# Design review: a nanobody against a Mesorhizobium DUF982 protein

The target is a DUF982 domain-containing protein from Mesorhizobium.

Target sequence: MTAFMPVTLRFCDNKTMLVGSVADAAMALRHQWPDKTAPGYLEAARLVRLAVEGTCCPRPAFEAFREAARQQGILVAKPRSRAHEWLDAAASP

Starting nanobody, numbered sequentially along the chain: QVQLQESGGGLVQPGSSLRLSCAASGFTSDFSYMHWVRQAPGKGPEWVSIISSRDGSTNYATSVKGRFSISRDNPSKTLYLQMNSLRPEDSAVYYCARIDYYYRGGGYYEPSGAYRGQGTQVTVSS

Every structure and outcome here is a computed prediction, not a laboratory measurement.

## 1. Tyr33Arg + Asn59Phe

Tyr33Arg in CDR1 and Asn59Phe in CDR2 give a poorer predicted binder than the starting design, which remains the parent. One trades a ring for a positive charge, the other an amide for a ring. Neither design docks reliably, so contacts cannot explain the difference.

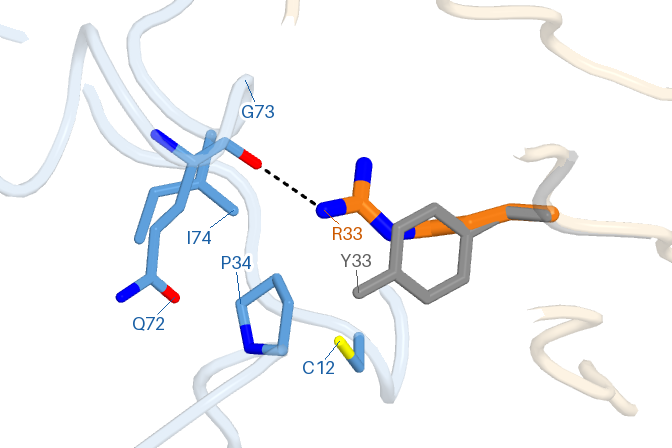
Tyr33Arg, with the old binder laid onto the new pose: old side chain gray, new orange, and target Cys12, Pro34, Gln72 and Ile74 blue. Throughout, dashed lines are the polar contacts of just the one model drawn; only those that persist from model to model count as bonds in the text.

## 2. Tyr101Arg

Tyr101Arg also makes a poorer predicted binder. A flexible cation replaces an aromatic side chain in CDR3, but the placement is too uncertain to identify partners for either.

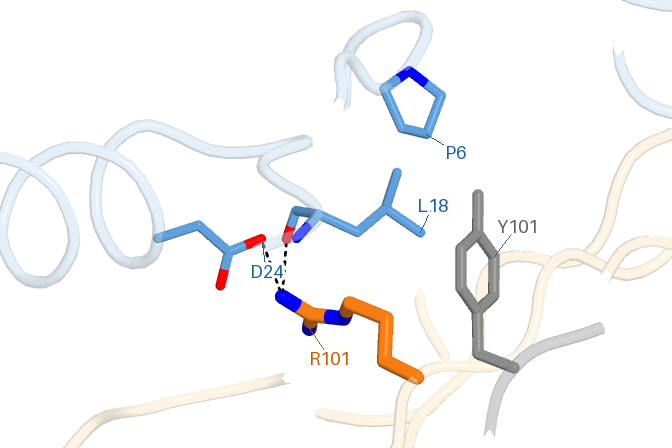
Tyr101Arg with target Pro6, Leu18 and Asp24.

## 3. Ala114Asn

With Ala114Asn, predicted binding is poorer than the parent's. A methyl group late in CDR3 becomes a larger, polar amide, and the complex stays ill defined.

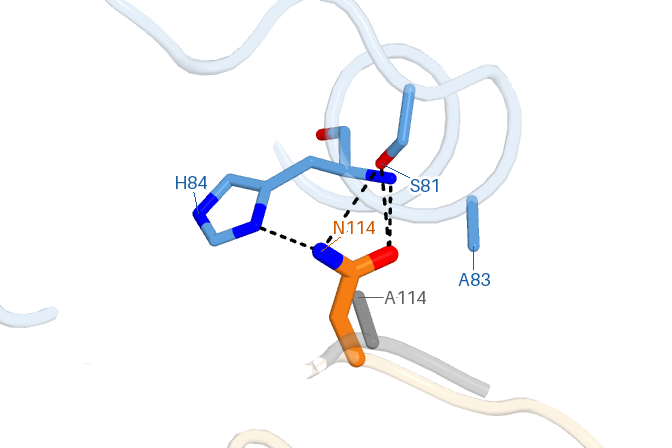
Ala114Asn with target Ser81, Ala83 and His84.

## 4. Tyr33Val + Tyr101Met + Pro111Leu

Tyr33Val + Tyr101Met + Pro111Leu is a poorer predicted binder. Nonaromatic hydrophobic side chains replace two tyrosines and a proline across CDR1 and CDR3, without producing an interface that can be interpreted.

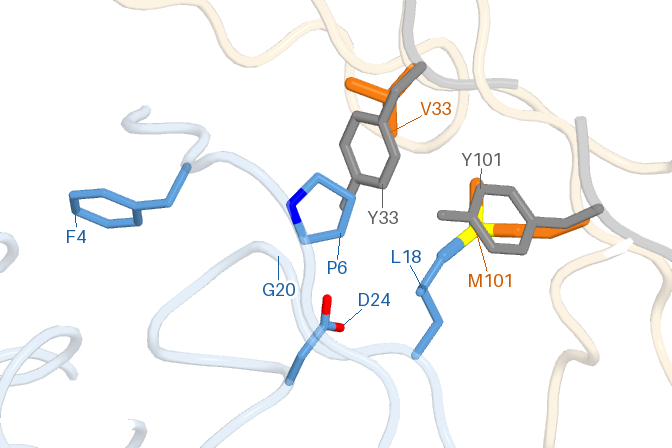
Tyr33Val and Tyr101Met with target Phe4, Pro6, Leu18 and Gly20.

## 5. Ile50Leu + Ala97Leu + Ala114His

Combining Ile50Leu in CDR2 with Ala97Leu + Ala114His in CDR3 yields a poorer predicted binder. Both alanines gain bulk, but uncertain docking leaves the cause open. The starting design is still the parent.

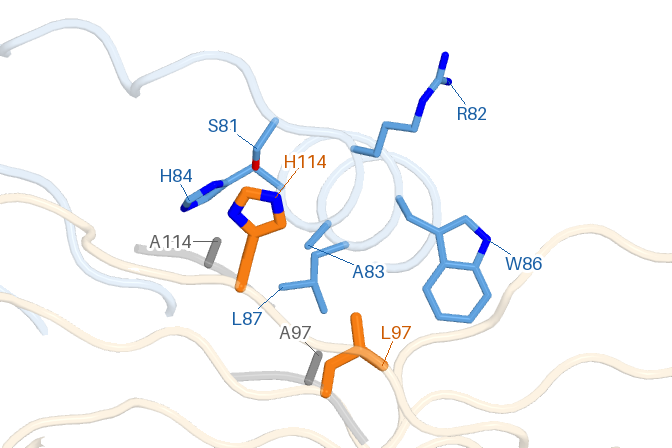
Ala114His and Ala97Leu with target Ala83, His84, Trp86 and Leu87.

## 6. Arg54Lys + Thr58Arg + Ile99Glu

Arg54Lys + Thr58Arg + Ile99Glu is a better predicted binder and becomes the parent. The nanobody now takes a defined position. In CDR3, Glu99 forms a salt bridge with target Lys78 and rests against target Leu87. In CDR2, Arg58 makes a backbone-to-backbone hydrogen bond with target Ala3, while Lys54 has no consistent partner.

Glutamate plausibly suits a site beside a lysine better than isoleucine does, but the three contributions cannot be separated.

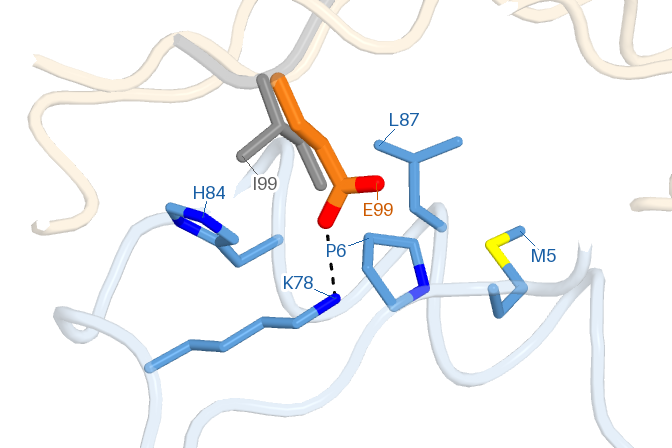
Ile99Glu with target Met5, Lys78, His84 and Leu87.

## 7. Arg58Thr + Glu99Thr + Ala114Val

Arg58Thr + Glu99Thr + Ala114Val gives a poorer predicted binder and is dropped. In the parent, Arg58 bonds to target Ala3, Glu99 pairs with target Lys78, and Ala114 lies against target Ala83 and His84. The variant no longer docks reliably. Removing two of the residues that arrived with the defined interface may be responsible, though no substitution is tested alone.

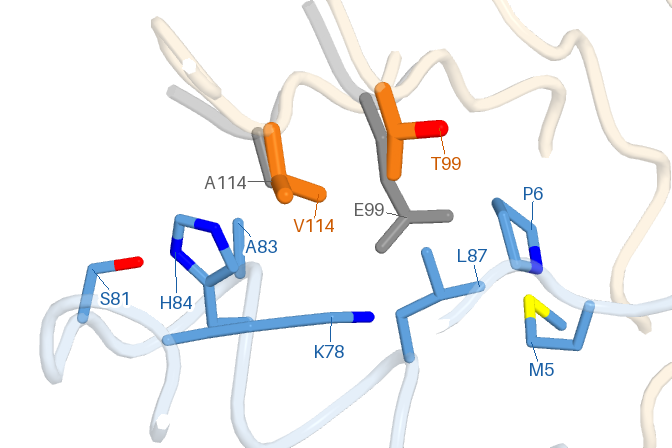
Ala114Val and Glu99Thr with target Lys78, Ala83, His84 and Leu87.

## 8. Glu99His

Glu99His leaves predicted binding about the same, and the parent keeps glutamate. Histidine gives up the salt bridge to target Lys78, retains target Leu87 and adds contact with target His84. The new packing may offset the lost charge pair, which therefore appears replaceable.

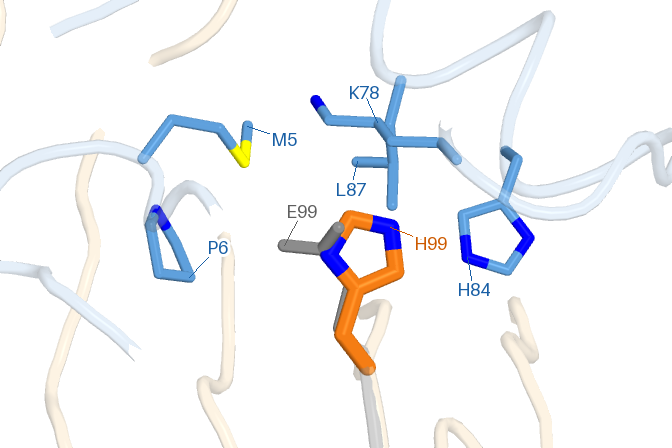
Glu99His with target Lys78, His84 and Leu87.

## 9. Tyr108Gly

Tyr108Gly produces a better predicted binder and is carried forward. The CDR3 tyrosine lies against target Lys15, Thr16, Met17 and His31, whereas glycine only grazes Thr16. Elsewhere in the loop, Pro111 gains contact with target Thr8, and Arg104 approaches the like-charged target Arg10.

Losing the ring, or gaining backbone freedom, may let the loop settle better along the target's strands. A side chain with many contacts is not necessarily helping.

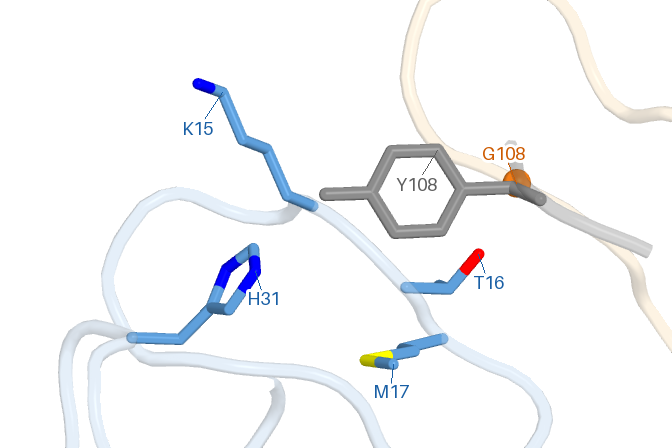
Tyr108Gly with target Lys15, Thr16, Met17 and His31.

## 10. Glu99Tyr

Glu99Tyr is a far poorer predicted binder. Tyrosine contacts target Met5, Lys78, His84 and Leu87 and hydrogen-bonds to target Asp88, but the salt bridge disappears. In CDR2, Ile50 loses target Met5, and Arg58 loses a backbone bond to target Met1. Since histidine is tolerated without the salt bridge, the likelier problem is that the larger ring displaces its neighbours.

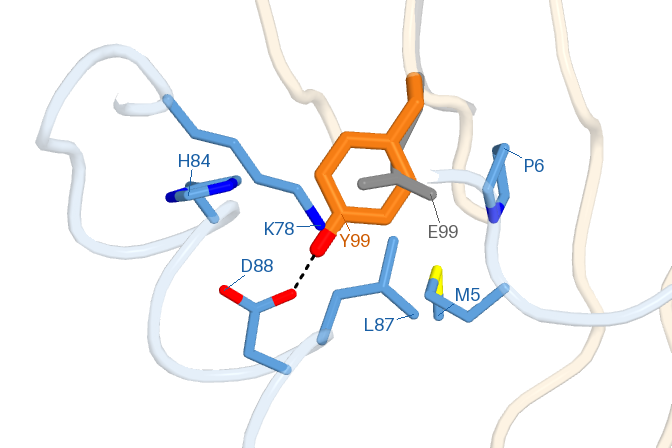
Glu99Tyr with target Met5, Lys78, His84, Leu87 and Asp88.

## 11. Ser57Met + Ser112Val

Predicted binding is poorer with Ser57Met + Ser112Val. In CDR2, Ser57 sits against target Met1 and Ala3; methionine keeps Met1 but exchanges Ala3 for target Ser21. In CDR3, Val112 brushes target Pro79, where serine has no regular partner. Binder Ile50 and Arg58 again lose their respective contacts with target Met5 and Met1, suggesting a disturbed fit at the target's N-terminus.

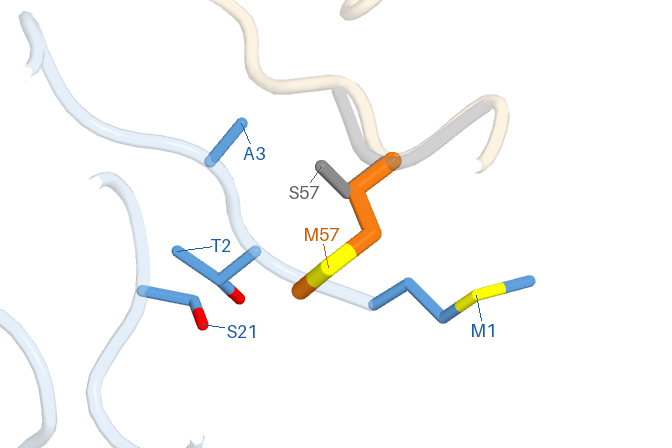
Ser57Met with target Met1, Thr2, Ala3 and Ser21.

## 12. Tyr33Met + Ala114Tyr

Tyr33Met + Ala114Tyr makes a far poorer predicted binder, with no dependable placement. The parent's Tyr33 covers target Pro6 and Leu18, and its Ala114 meets the target helix at Ala83 and His84. Removing a flat ring from the first site or crowding one into the second could each do harm.

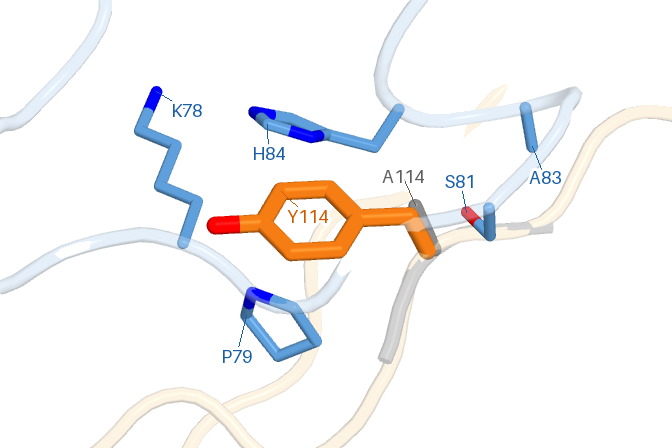
Ala114Tyr with target Lys78, Ser81, Ala83 and His84.

## 13. Arg58Gly + Asn59Asp + Glu110Asp

Arg58Gly + Asn59Asp + Glu110Asp is also a far poorer predicted binder, and its docking is uncertain. In the parent, Arg58 pairs with the backbone of target Met1 and Ala3, Asn59 touches target Thr2 and bonds to the Ala3 backbone, and Glu110 forms a salt bridge with target Arg10. Glycine may loosen CDR2, Asp59 lacks the amide's hydrogen-bond donor, and Asp110 has a shorter reach. Any of these could contribute.

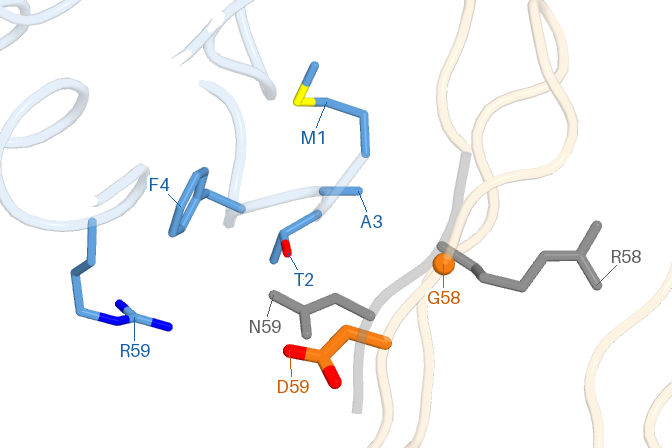
Asn59Asp and Arg58Gly with target Met1, Thr2, Ala3 and Arg59.

## 14. Phe31Arg + Ala114Val

Phe31Arg + Ala114Val gives a far better predicted binder, and both substitutions enter the parent. Arg31 in CDR1 contacts target Leu18, as phenylalanine does, and Val114 keeps alanine's partners, target Ala83 and His84. Binder Pro111 gains target Val76 and Lys78, while binder Ala97 loses target Leu87.

Valine may fill the space against the helix better and reposition CDR3, but arginine could equally contribute. Valine also appears in the poorer variant 7, so it does not guarantee a gain.

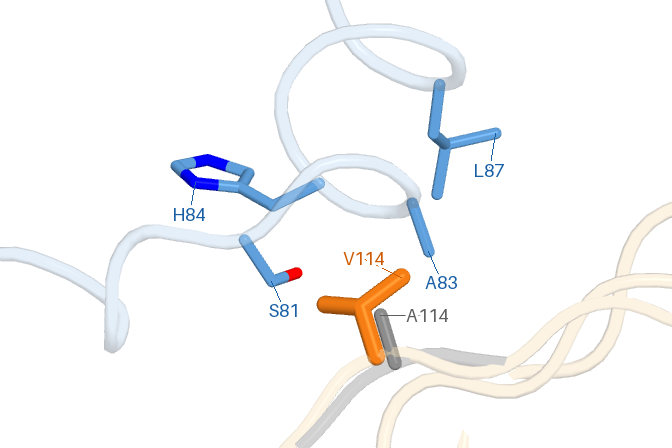
Ala114Val with target Ser81, Ala83, His84 and Leu87.

## 15. Tyr33Ser + Gly107Ser + Tyr115Lys

With Tyr33Ser + Gly107Ser + Tyr115Lys, the nanobody is a far poorer predicted binder and loses its defined position. The parent's Tyr33 spans target Pro6, Leu18 and Gly20, its Gly107 backbone hydrogen-bonds to target Thr16, and its Tyr115 only skims target Ala83. Serine may be too small to replace the ring, or may restrict a conformation that glycine allows; the added lysine cannot be ruled out.

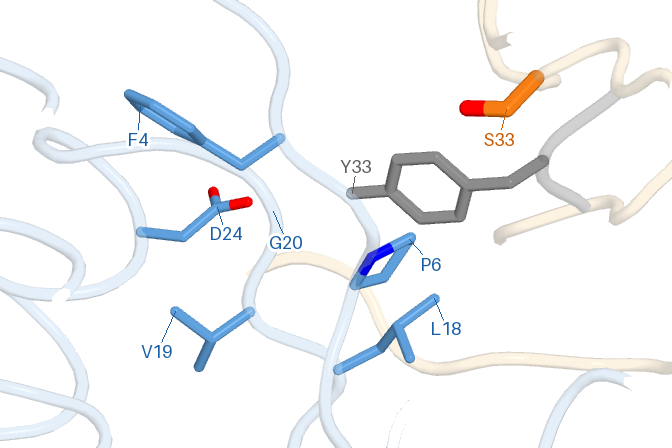
Tyr33Ser with target Pro6, Leu18 and Gly20.

## 16. Pro111Met

Pro111Met yields a poorer predicted binder. Proline nestles among target Thr8, Val76, Lys78 and Pro79, and methionine keeps only the last two. Binder Tyr109 and Glu110 also lose contacts with target Thr16. New packing by binder Ala97, Tyr101 and Tyr109, on target Trp86, Pro6 and Leu18 respectively, does not compensate. Proline's compact ring probably both fits this patch and holds CDR3 in shape.

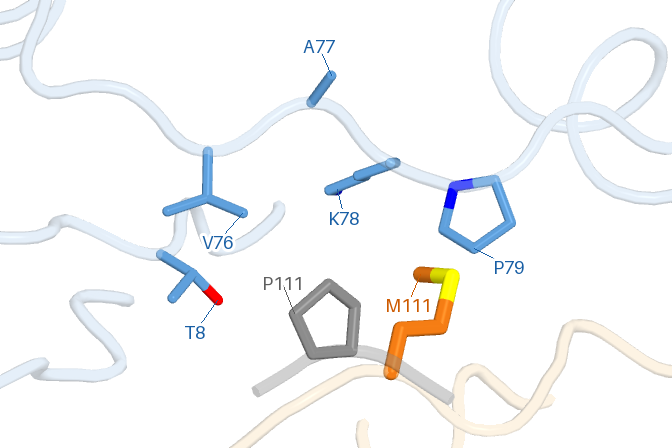
Pro111Met with target Thr8, Val76, Lys78 and Pro79.

## 17. Glu99Ile + Gly108Tyr + Val114Ala

Glu99Ile + Gly108Tyr + Val114Ala restores three starting residues and is a far poorer predicted binder. Ile99 retains target Leu87 but cannot form the salt bridge, Tyr108 lies against target Lys15 and Thr16, and Ala114 keeps valine's partners. Binder Ile50 loses target Met5, and binder Pro111 loses target Val76 and Lys78. The three positions together appear to support packing beyond their own sites.

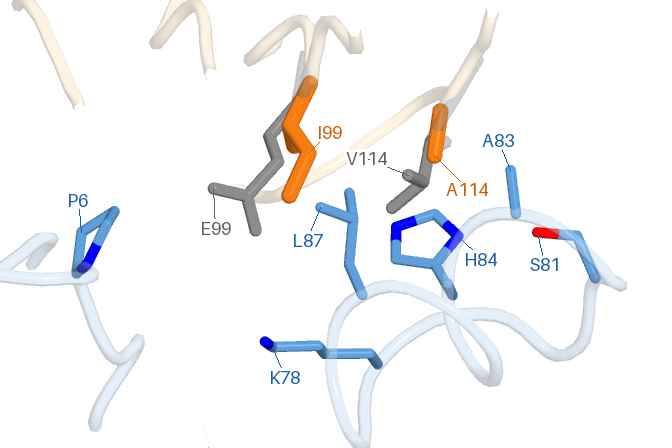
Val114Ala and Glu99Ile with target Lys78, Ala83, His84 and Leu87.

## 18. Tyr101Phe + Arg104Tyr

Tyr101Phe + Arg104Tyr gives a far poorer predicted binder, so the parent stands. Phe101 keeps tyrosine's contact with target Leu18. Tyr104 removes the like-charge pairing with target Arg10, but loses arginine's hydrogen bond to the target Asn14 backbone and makes only glancing contact with target Arg10 and Lys15.

Binder Glu110 loses target Thr16 and binder Pro111 loses target Val76 and Pro79, although binder Ala97 gains target Trp86. Arginine's hydrogen bond may outweigh its apparent repulsion, or the Tyr101 hydroxyl may matter.

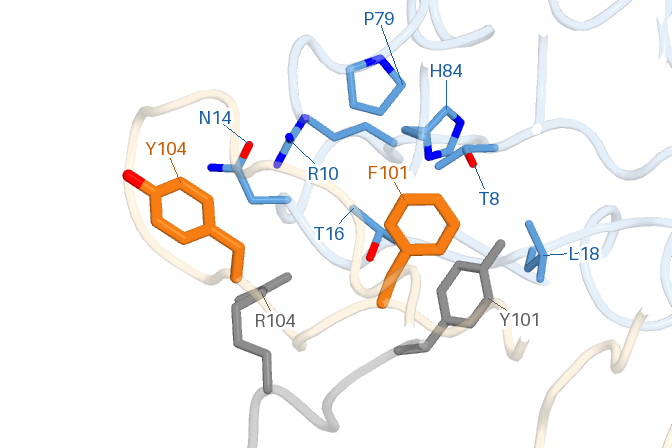
Tyr101Phe and Arg104Tyr with target Arg10, Asn14, Thr16 and Leu18.

## The resulting design and the target's preferences

Variant 14 is the best overall, a far better predicted binder than the start, with a confidently modelled interface. It carries Phe31Arg + Arg54Lys + Thr58Arg + Ile99Glu + Tyr108Gly + Ala114Val.

Final sequence: QVQLQESGGGLVQPGSSLRLSCAASGFTSDRSYMHWVRQAPGKGPEWVSIISSKDGSRNYATSVKGRFSISRDNPSKTLYLQMNSLRPEDSAVYYCAREDYYYRGGGGYEPSGVYRGQGTQVTVSS

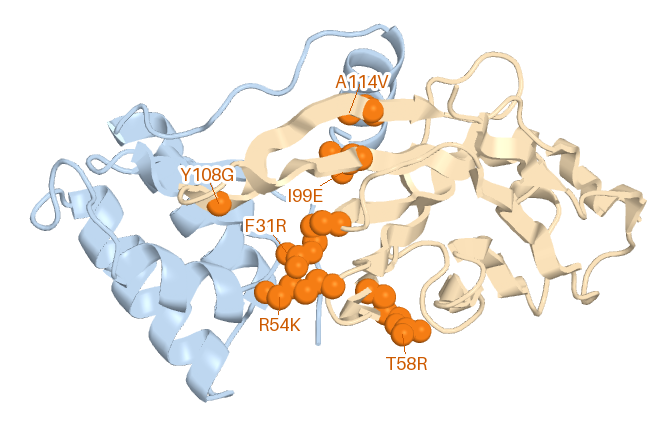
The final complex, with the target pale blue, the binder pale orange and side chains that differ from the start as orange spheres.

In CDR3, the predictions favor glycine over tyrosine at 108, proline over methionine at 111, and a medium-sized polar residue at 99, glutamate or histidine, beside target Leu87. These preferences rest on single substitutions. Combined substitutions give less direct support for Arg104 at target Asn14, Gly107 at target Thr16, an acidic Glu110 opposite target Arg10, and a compact hydrophobic Val114 against target Ala83 and His84.

With the same caution, they favor binder Arg31, Tyr33 and Tyr101 around target Leu18, and binder Ser57, Arg58 and Asn59 along the target's N-terminus. In the final model, binder Lys54 pairs with target Asp24, and framework residues Val37, Pro45, Trp47, Tyr95 and Arg116 cradle the target helix around Trp86 and Ala90, although no variant tests that framework patch.

The predictions argue against tyrosine at binder position 99 and, more tentatively, against removing the ring at 33 or placing large or polar side chains at 114. Extra local contacts tend to be a poor trade when they loosen CDR2 from the target's N-terminus or draw binder Pro111 away from its partners.